A tyrosine on a loop of the target, a lipoprotein from Neptunomonas, is the landmark of a site built from loops and one short helical stretch. The starting design, an 88-residue minibinder, meets this site with four β-strands. All structures and binding outcomes described here are computed predictions, and none has been measured.

Target sequence: MKLLGPLLCCIWLTACTTHGVQNPNYTQVRSSLVVNDINNYGCAQPLISDIEYIIDTGVRVTETELHDHYSTTGCSVSGTLLDNGLVKDFTFDFGGLIYINDGTTIACGPSCCADPSFEYCTYEE

Starting binder sequence: NVIRLENMAMLGIEFYYLGYRIHVVVAIRADGIIPLHVDIKPKDPDAPDLDEVKEEIDEAVKEAVMERKDEIEEIAKELGNDVELVIN

Predicted complex (target, then binder):
């Protein structure tokens, strides 16, 4: 009785090494939006697609960049989104600013504001 | 910079005064009500206390809004309203 051919127990582990920093992947803005209109400006609820457009085409901004180049409007909505399956809270200001409760802010920056069909833009050089 | 929505518009007016960055949003509603939102942030570390300059800033806001009177009235007309801005 002879040994069958080589027993290759080599499991090729193609490990995608995570470097300990997880890049957010914000998806699936949920439909349960709460409009924040405490000053009675008449804030109409935005479309979910408007918020997702900023997520897809916007830029992450620092607090200094927000202070220097962006503006709040007094109209906002609050809701939830998914970050790699985790539920996170966000607030969308109609100036094109998405504040996520993990400390990330995504803004409709120069590229997003260049779209003439998109209204939620306050970026200024 | 004007944000145009279905039944409202928002006109942003930004200026610097007395060491503050002042951003005024003029909300122009289809029903003819024009509320203001004012965002005041210190720009200079030596800016006076806001309470000390509140009246000066309030007057500067009124002047900035009235400088845009024709634009605000034109936007209101686009929404179907013939409003007139006045200073009191």

That tyrosine, target Tyr41, touches binder Ala27, Arg29, Pro35 and His37. Binder Arg21 and His23 hydrogen-bond to target Ser71, while the binder's first strand reaches target Phe94, Glu119 and Tyr120. Each design is compared with its parent, the best design up to that point.

## Design 1: R29L

R29L, in strand 3, matches the parent in silico and is not kept. Leucine still rests against target Tyr41 but cannot make the arginine's hydrogen bond to the target Asn40 backbone, and binder Leu36 and His37 lose contacts with Tyr41. Neither that bond nor the charge appears essential here.

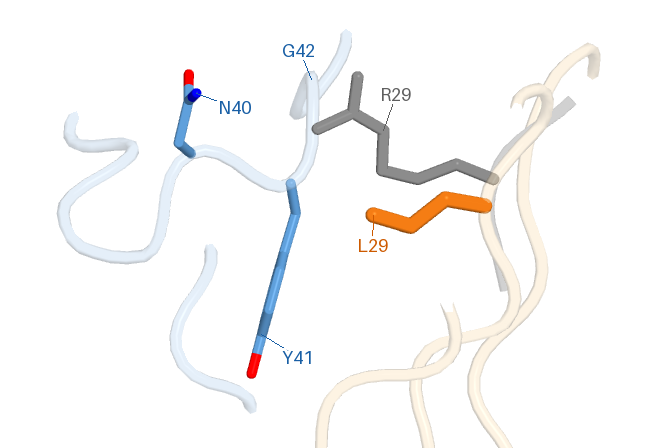
R29L beside target Asn40, Tyr41 and Gly42, with the old side chain in gray, the new one in orange and target residues in blue. The close-ups each come from a single predicted structure, whose polar contacts are dashed; the text counts only contacts that most of the models share.

## Design 2: R29Y

With R29Y, the design underperforms in silico. No reliable pose is obtained, so the fate of the contacts with target Asn40 and Tyr41 is unknown. A rigid ring may fit poorly where arginine and leucine are both accommodated.

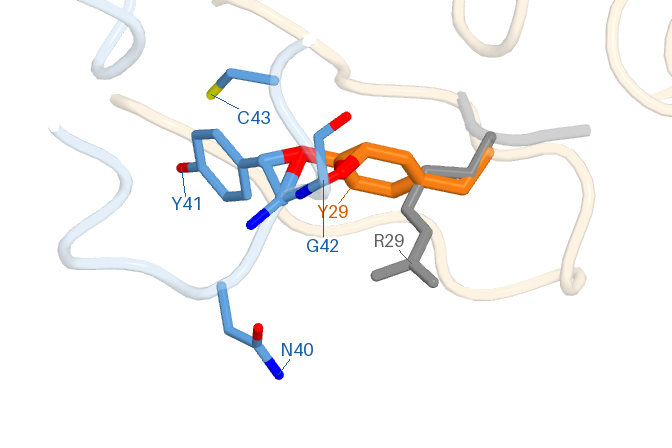
R29Y with target Asn40, Tyr41, Gly42 and Cys43.

## Design 3: P35K

The strand 4 replacement P35K outperforms the parent in silico. Lysine keeps the proline's contact with target Tyr41 and adds a hydrogen bond to the target Asn39 backbone, a plausible source of the gain, since proline has no donor. Elsewhere, binder Met8 gains target Cys75, and binder Leu36 loses its backbone bond to Tyr41. This design becomes the parent.

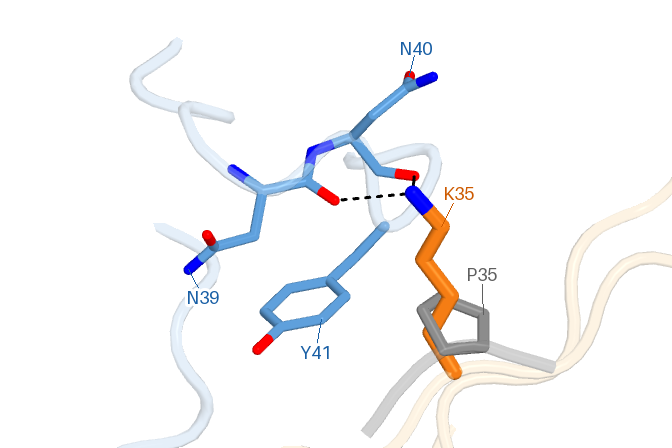
P35K with target Asn39, Asn40 and Tyr41.

## Design 4: N1H, I3F, L5H, K35R

Together, N1H, I3F, L5H and K35R underperform by a wide margin in silico. In the parent, Asn1 and Lys35 bond to the target backbone at Cys121 and Asn39, Ile3 touches target Glu119, and Leu5 lies against target Phe94 and Tyr120. Polar histidine may suit that aromatic patch less than leucine, but the complex is too uncertain to tell.

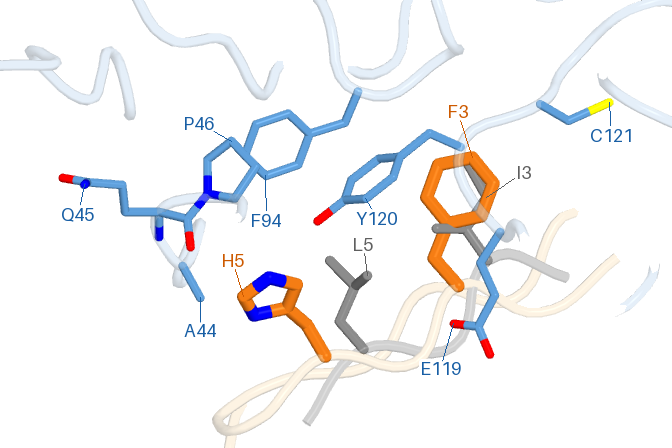
I3F and L5H amid target residues including Phe94, Glu119 and Tyr120.

## Design 5: M8F

M8F, in strand 2, underperforms in silico. Methionine touches target Tyr41 and Cys75, and the larger phenylalanine adds Gly42, Cys43, Ala44 and Phe94. Binder Ile3 and Glu14 also gain contacts, but Leu5 leaves target Phe94 and binder Lys41 loses its bond to the target Leu66 backbone. These losses may offset the broader packing.

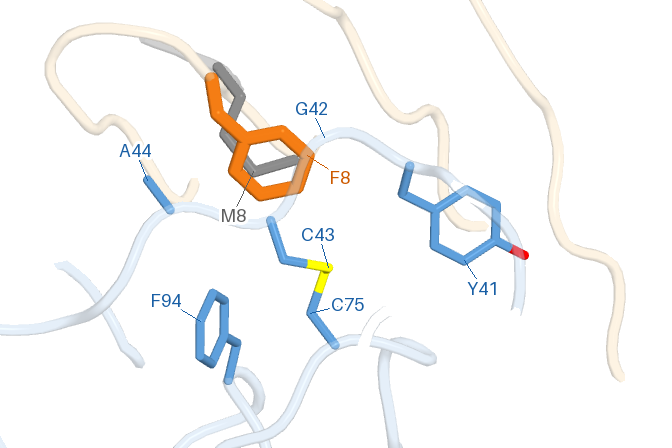
M8F with target Tyr41 through Ala44, Cys75 and Phe94.

## Design 6: R4H, L5E, A27S, K35Y

The design carrying R4H, L5E, A27S and K35Y greatly underperforms in silico and cannot be placed reliably. It puts a charge where Leu5 meets target Phe94 and Tyr120, alters Ala27 and Lys35 beside target Tyr41, and replaces Arg4, whose backbone bonds to target Glu119. Burying a carboxylate is usually costly, though no single cause is isolated.

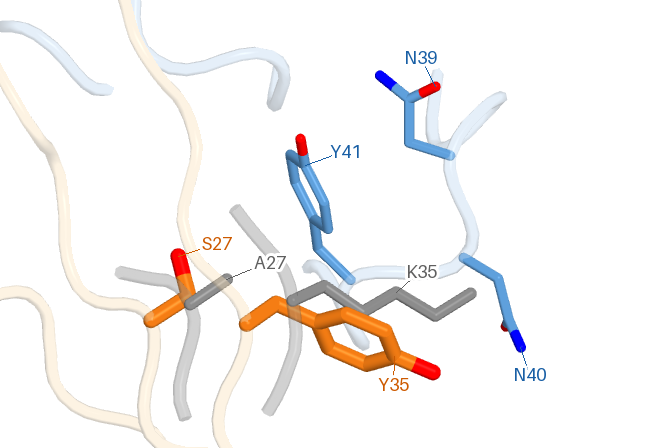
K35Y and A27S with target Asn39, Asn40 and Tyr41.

## Design 7: M8F, R21K, R29K, P42F

Combining M8F, R21K, R29K and P42F gives a design that underperforms severely in silico, with no dependable pose. The lysines preserve charge but may not reproduce the arginines' hydrogen bonds to target His67, Ser71 and Asn40. Replacing binder Pro42 could also disturb its backbone bond to His67, and M8F is already unfavorable alone.

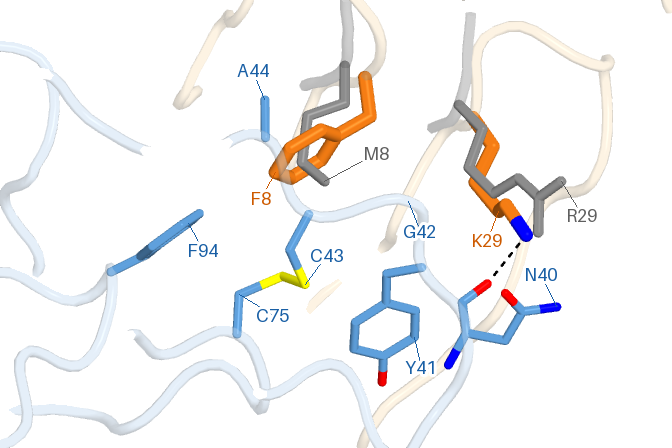
M8F and R29K with target Asn40 through Ala44, Cys75 and Phe94.

## Design 8: R29Q

On its own, R29Q underperforms the parent in silico. Glutamine retains the arginine's contacts and adds a hydrogen bond to the target Tyr41 backbone. The cost may lie along strand 4, where binder His37 loses target Thr73, and binder Lys41 and Pro42 lose bonds to target Leu66 and His67.

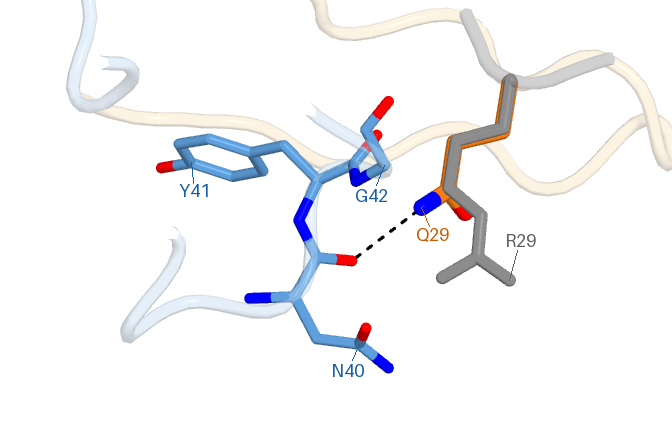
R29Q with target Asn40, Tyr41 and Gly42.

## Design 9: H23T, V25F, A27P, R29I

The strand 3 replacements H23T, V25F, A27P and R29I underperform heavily in silico. In the parent, this strand runs from target Ser71 past Thr73 to Tyr41; here its position is unresolved. Removing the His23 bond to Ser71 could contribute, as could proline, which lacks the backbone NH used in strand pairing.

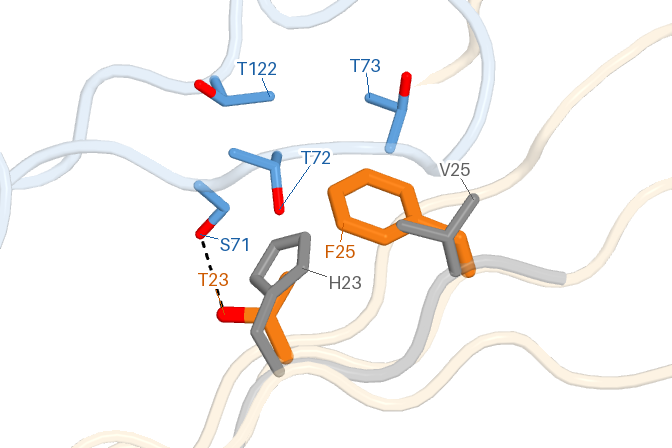
V25F and H23T with target Ser71, Thr72, Thr73 and Thr122.

## Design 10: N1L, M8I, R29N, D39S

With N1L, M8I, R29N and D39S, the binder far underperforms its parent in silico, and no trustworthy complex emerges. Branched isoleucine and short asparagine may lack the reach of Met8 and Arg29 toward target Cys75 and Asn40. Their effects cannot be separated from those of replacing Asn1, bonded to target Cys121, or Asp39, which grazes target Ser71 and Thr72.

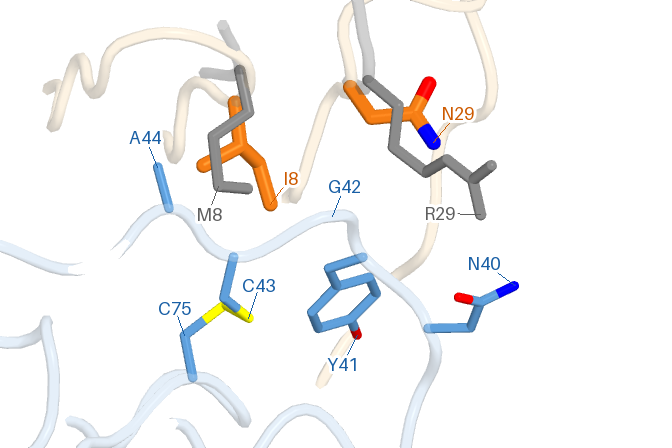
M8I and R29N with target Asn40 through Ala44 and Cys75.

## Design 11: R4K, L5I, E14K, R29E

R4K, L5I, E14K and R29E jointly underperform in silico, by a large margin. Binder Glu14 in strand 2 sits near target Glu124, so lysine could in principle relieve repulsion. Any such benefit may be outweighed by reshaping Leu5 against target Phe94, or by glutamate at 29, which cannot donate a bond to the target Asn40 backbone. The pose is too uncertain to decide.

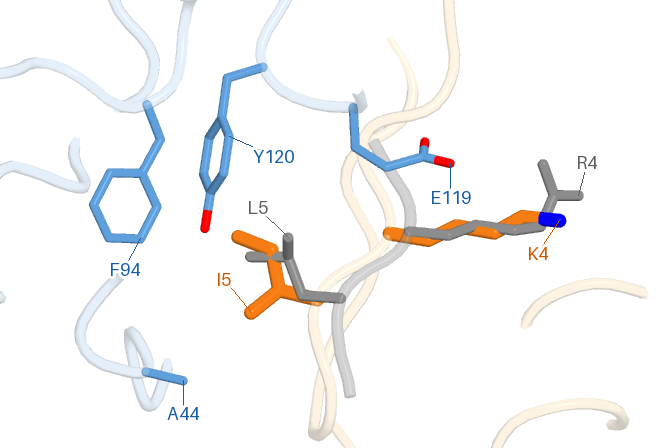
L5I and R4K with target Ala44, Phe94, Glu119 and Tyr120.

## Design 12: N1D

At the binder's amino terminus, N1D underperforms in silico. Asparagine hydrogen-bonds to the target Cys121 backbone, whereas aspartate finds no lasting partner, perhaps because it lacks a side-chain donor and this target segment is acidic. Binder Arg21 also loses its bond to target His67, although Leu36 regains its backbone bond to target Tyr41.

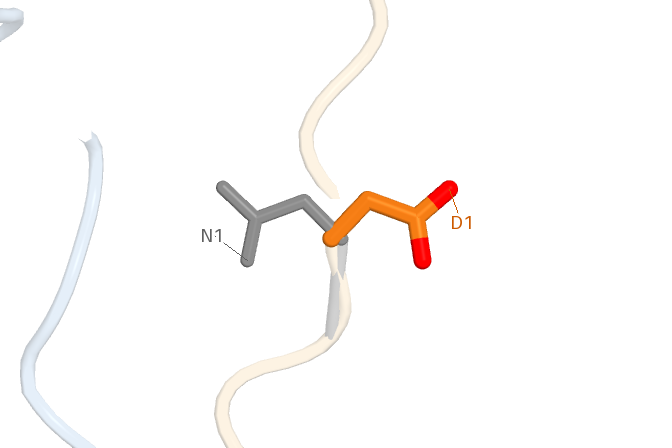
N1D, with the old binder laid onto the new pose and no target residue near enough to draw.

## Design 13: M8T, R29L, H37F, K41V

The set M8T, R29L, H37F and K41V strongly underperforms in silico, leaving the binding mode undefined. In the parent, His37 hydrogen-bonds to target Tyr41, Lys41 to the backbone of target Leu66 and Tyr70, and Arg29 to that of target Asn40. The nonpolar replacements can make none of these bonds, which may matter collectively, and threonine offers less packing surface than Met8.

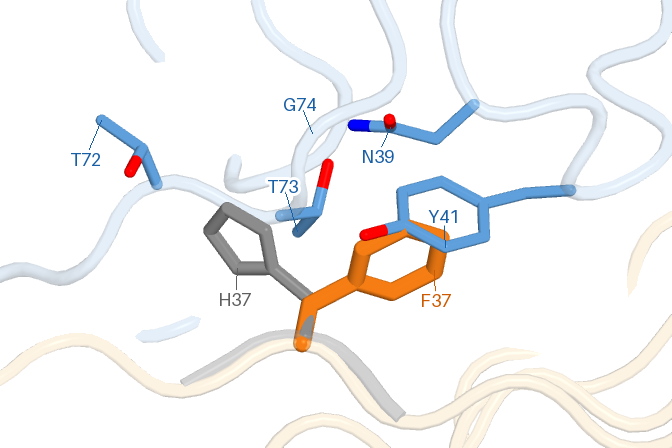
H37F, laid onto the parent's pose, with target Asn39, Tyr41 and Thr72 through Gly74.

## Design 14: H23T

The single replacement H23T underperforms sharply in silico. Binder His23 both hydrogen-bonds to and rests against target Ser71, and with threonine the complex is no longer predicted reliably. The shorter side chain probably cannot span the gap. This replacement alone could account for the result of design 9.

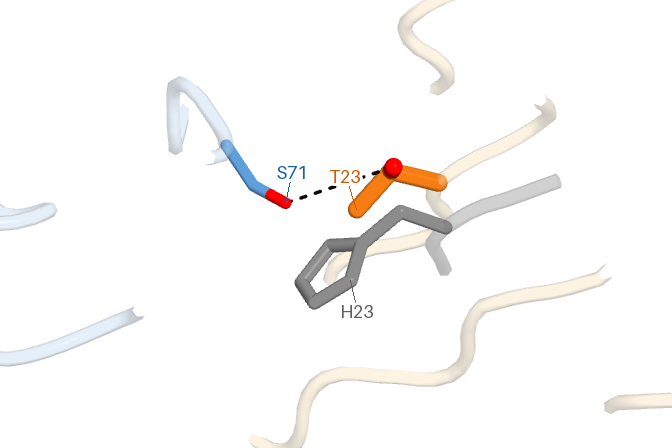
H23T with target Ser71.

## Design 15: K41L

In strand 4, K41L underperforms the parent in silico. Leucine still lies against target His67 but has no amine for the backbone of target Leu66 and Tyr70, and binder Asn1 and Pro42 also lose hydrogen bonds. A new bond from binder Asp39 to target Thr72 and a salt bridge from binder Lys43 to target Asp68 apparently do not compensate.

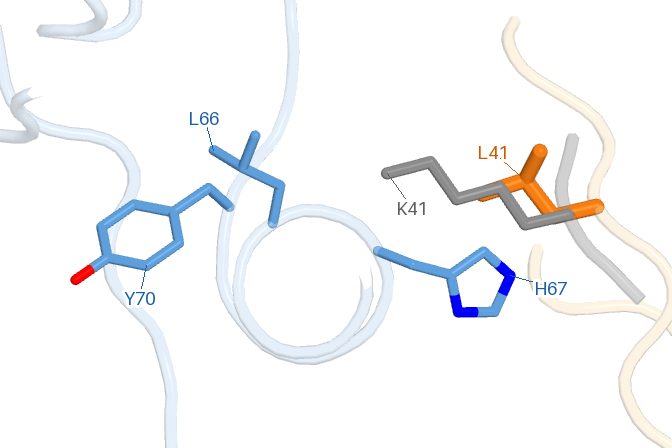
K41L with target Leu66, His67 and Tyr70.

## Design 16: V2Y, R21Y, H23Y, H37Q

A design with V2Y, R21Y, H23Y and H37Q underperforms greatly in silico and has no well-defined pose. Val2 only brushes target Glu119, but Arg21 and His23 both bond to target Ser71, where paired tyrosines may be too bulky. Glutamine may also fail to mimic the His37 ring against target Tyr41, Thr73 and Gly74.

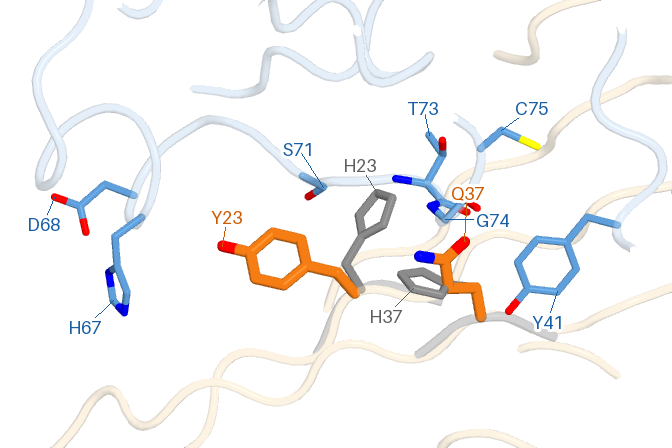
H37Q and H23Y, laid onto the parent's pose, with target residues including Tyr41, His67, Ser71 and Thr73.

## Design 17: R29Y

R29Y, now made in the Lys35 parent, underperforms by a wide margin in silico. As in design 2, exchanging the arginine that contacts target Asn40 and Tyr41 leaves no credible pose. The repetition supports the inference that tyrosine is ill suited to this position.

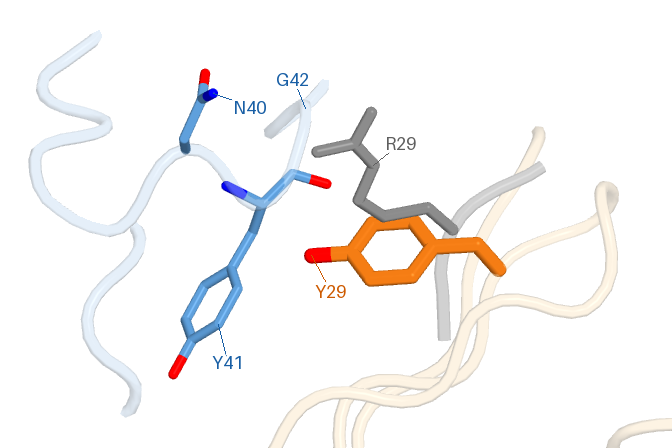
R29Y with target Asn40, Tyr41 and Gly42.

## Design 18: N1D, V2K, L5K, A27G

In silico, the combination N1D, V2K, L5K and A27G underperforms severely, and its placement is uncertain. Besides the unfavorable N1D, it puts a charge at the contact with target Phe94 and Tyr120 and removes the Ala27 methyl from beside target Tyr41. Any attraction between binder Lys2 and target Glu119 seems insufficient to make up for these changes.

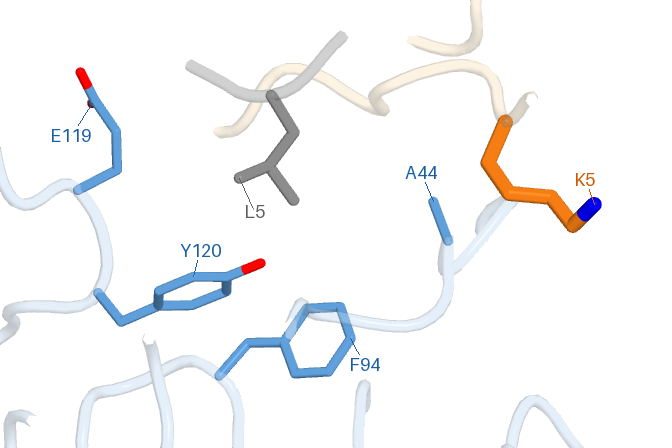
L5K, laid onto the parent's pose, with target Ala44, Phe94, Glu119 and Tyr120.

## Design 19: M8F, V25F, R29Q, L36Q

Together, M8F, V25F, R29Q and L36Q outperform the parent by a wide margin in silico, and all are kept. Where Val25 only skims target Thr72 and Thr73, phenylalanine settles against Ser71, Thr73 and Thr122. Binder Phe8 gives up the methionine's contact with target Tyr41 but covers Gly42, Cys43, Ala44, Cys75 and Phe94. Binder Gln29 bonds to the backbone of target Asn40 and Tyr41, while position 36 remains marginal to the interface.

Strand 1 also adjusts: the backbone bond to target Glu119 passes from Arg4 to Val2, Ile3 gains target Tyr120, and Leu5 trades Tyr120 for target Ala44. Binder Arg21 loses its bond to target His67. Since M8F and R29Q each underperform alone, Phe25 may supply the gain by filling a gap, or the replacements may cooperate. No design isolates V25F or L36Q, and design 9 shows that Phe25 does not help enough in every background.

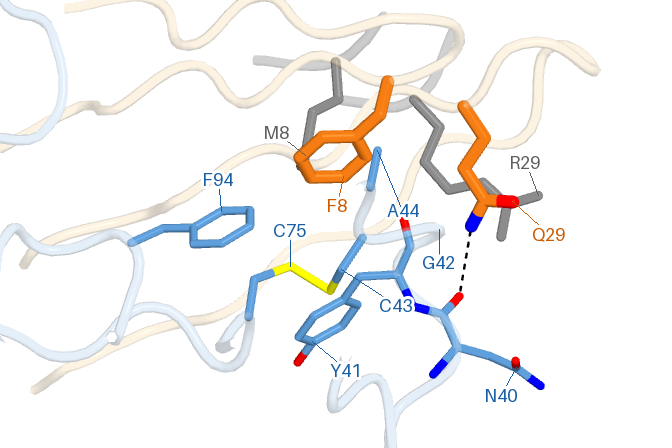
M8F and R29Q with target Asn40 through Ala44, Cys75 and Phe94.

## The final design and the target's preferences

Design 19 is the best overall. It carries M8F, V25F, R29Q, P35K and L36Q, far outperforms the starting design in silico, and has a confidently predicted interface.

Final binder sequence: NVIRLENFAMLGIEFYYLGYRIHVFVAIQADGIIKQHVDIKPKDPDAPDLDEVKEEIDEAVKEAVMERKDEIEEIAKELGNDVELVIN

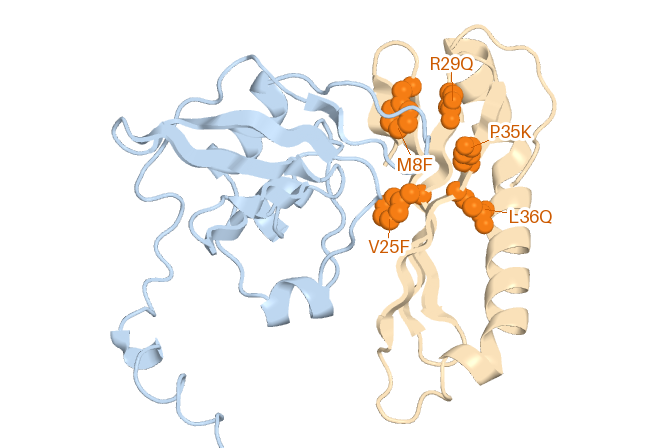
The final complex, with the target in pale blue, the binder in pale orange and side chains that differ from the start as orange spheres.

The predictions favor a binder that offers hydrogen-bond donors to the target's exposed backbone. Binder Lys35, the only replacement to help alone, reaches target Asn39 or, in the final design, Asn40, and binder Lys41 reaches target Leu66, His67 and Tyr70. Histidine is favored at binder position 23, against target Ser71, and asparagine is preferred to aspartate at position 1. Around target Tyr41, the best model places a small Ala27, a flexible Gln29 and a hydrogen-bonding His37, while binder Arg21 forms a salt bridge with target Glu124.

Nonpolar packing completes the modelled interface, with binder Leu5 and Phe8 against target Ala44 and Phe94, and binder Phe25 against target Ser71, Thr73 and Thr122. Phe8, Phe25 and Gln29 are supported only as a set with Gln36. The predictions disfavor tyrosine at binder position 29, threonine at 23 and leucine at 41. Polar or charged side chains at position 5 also look best avoided, although that evidence comes only from combined replacements.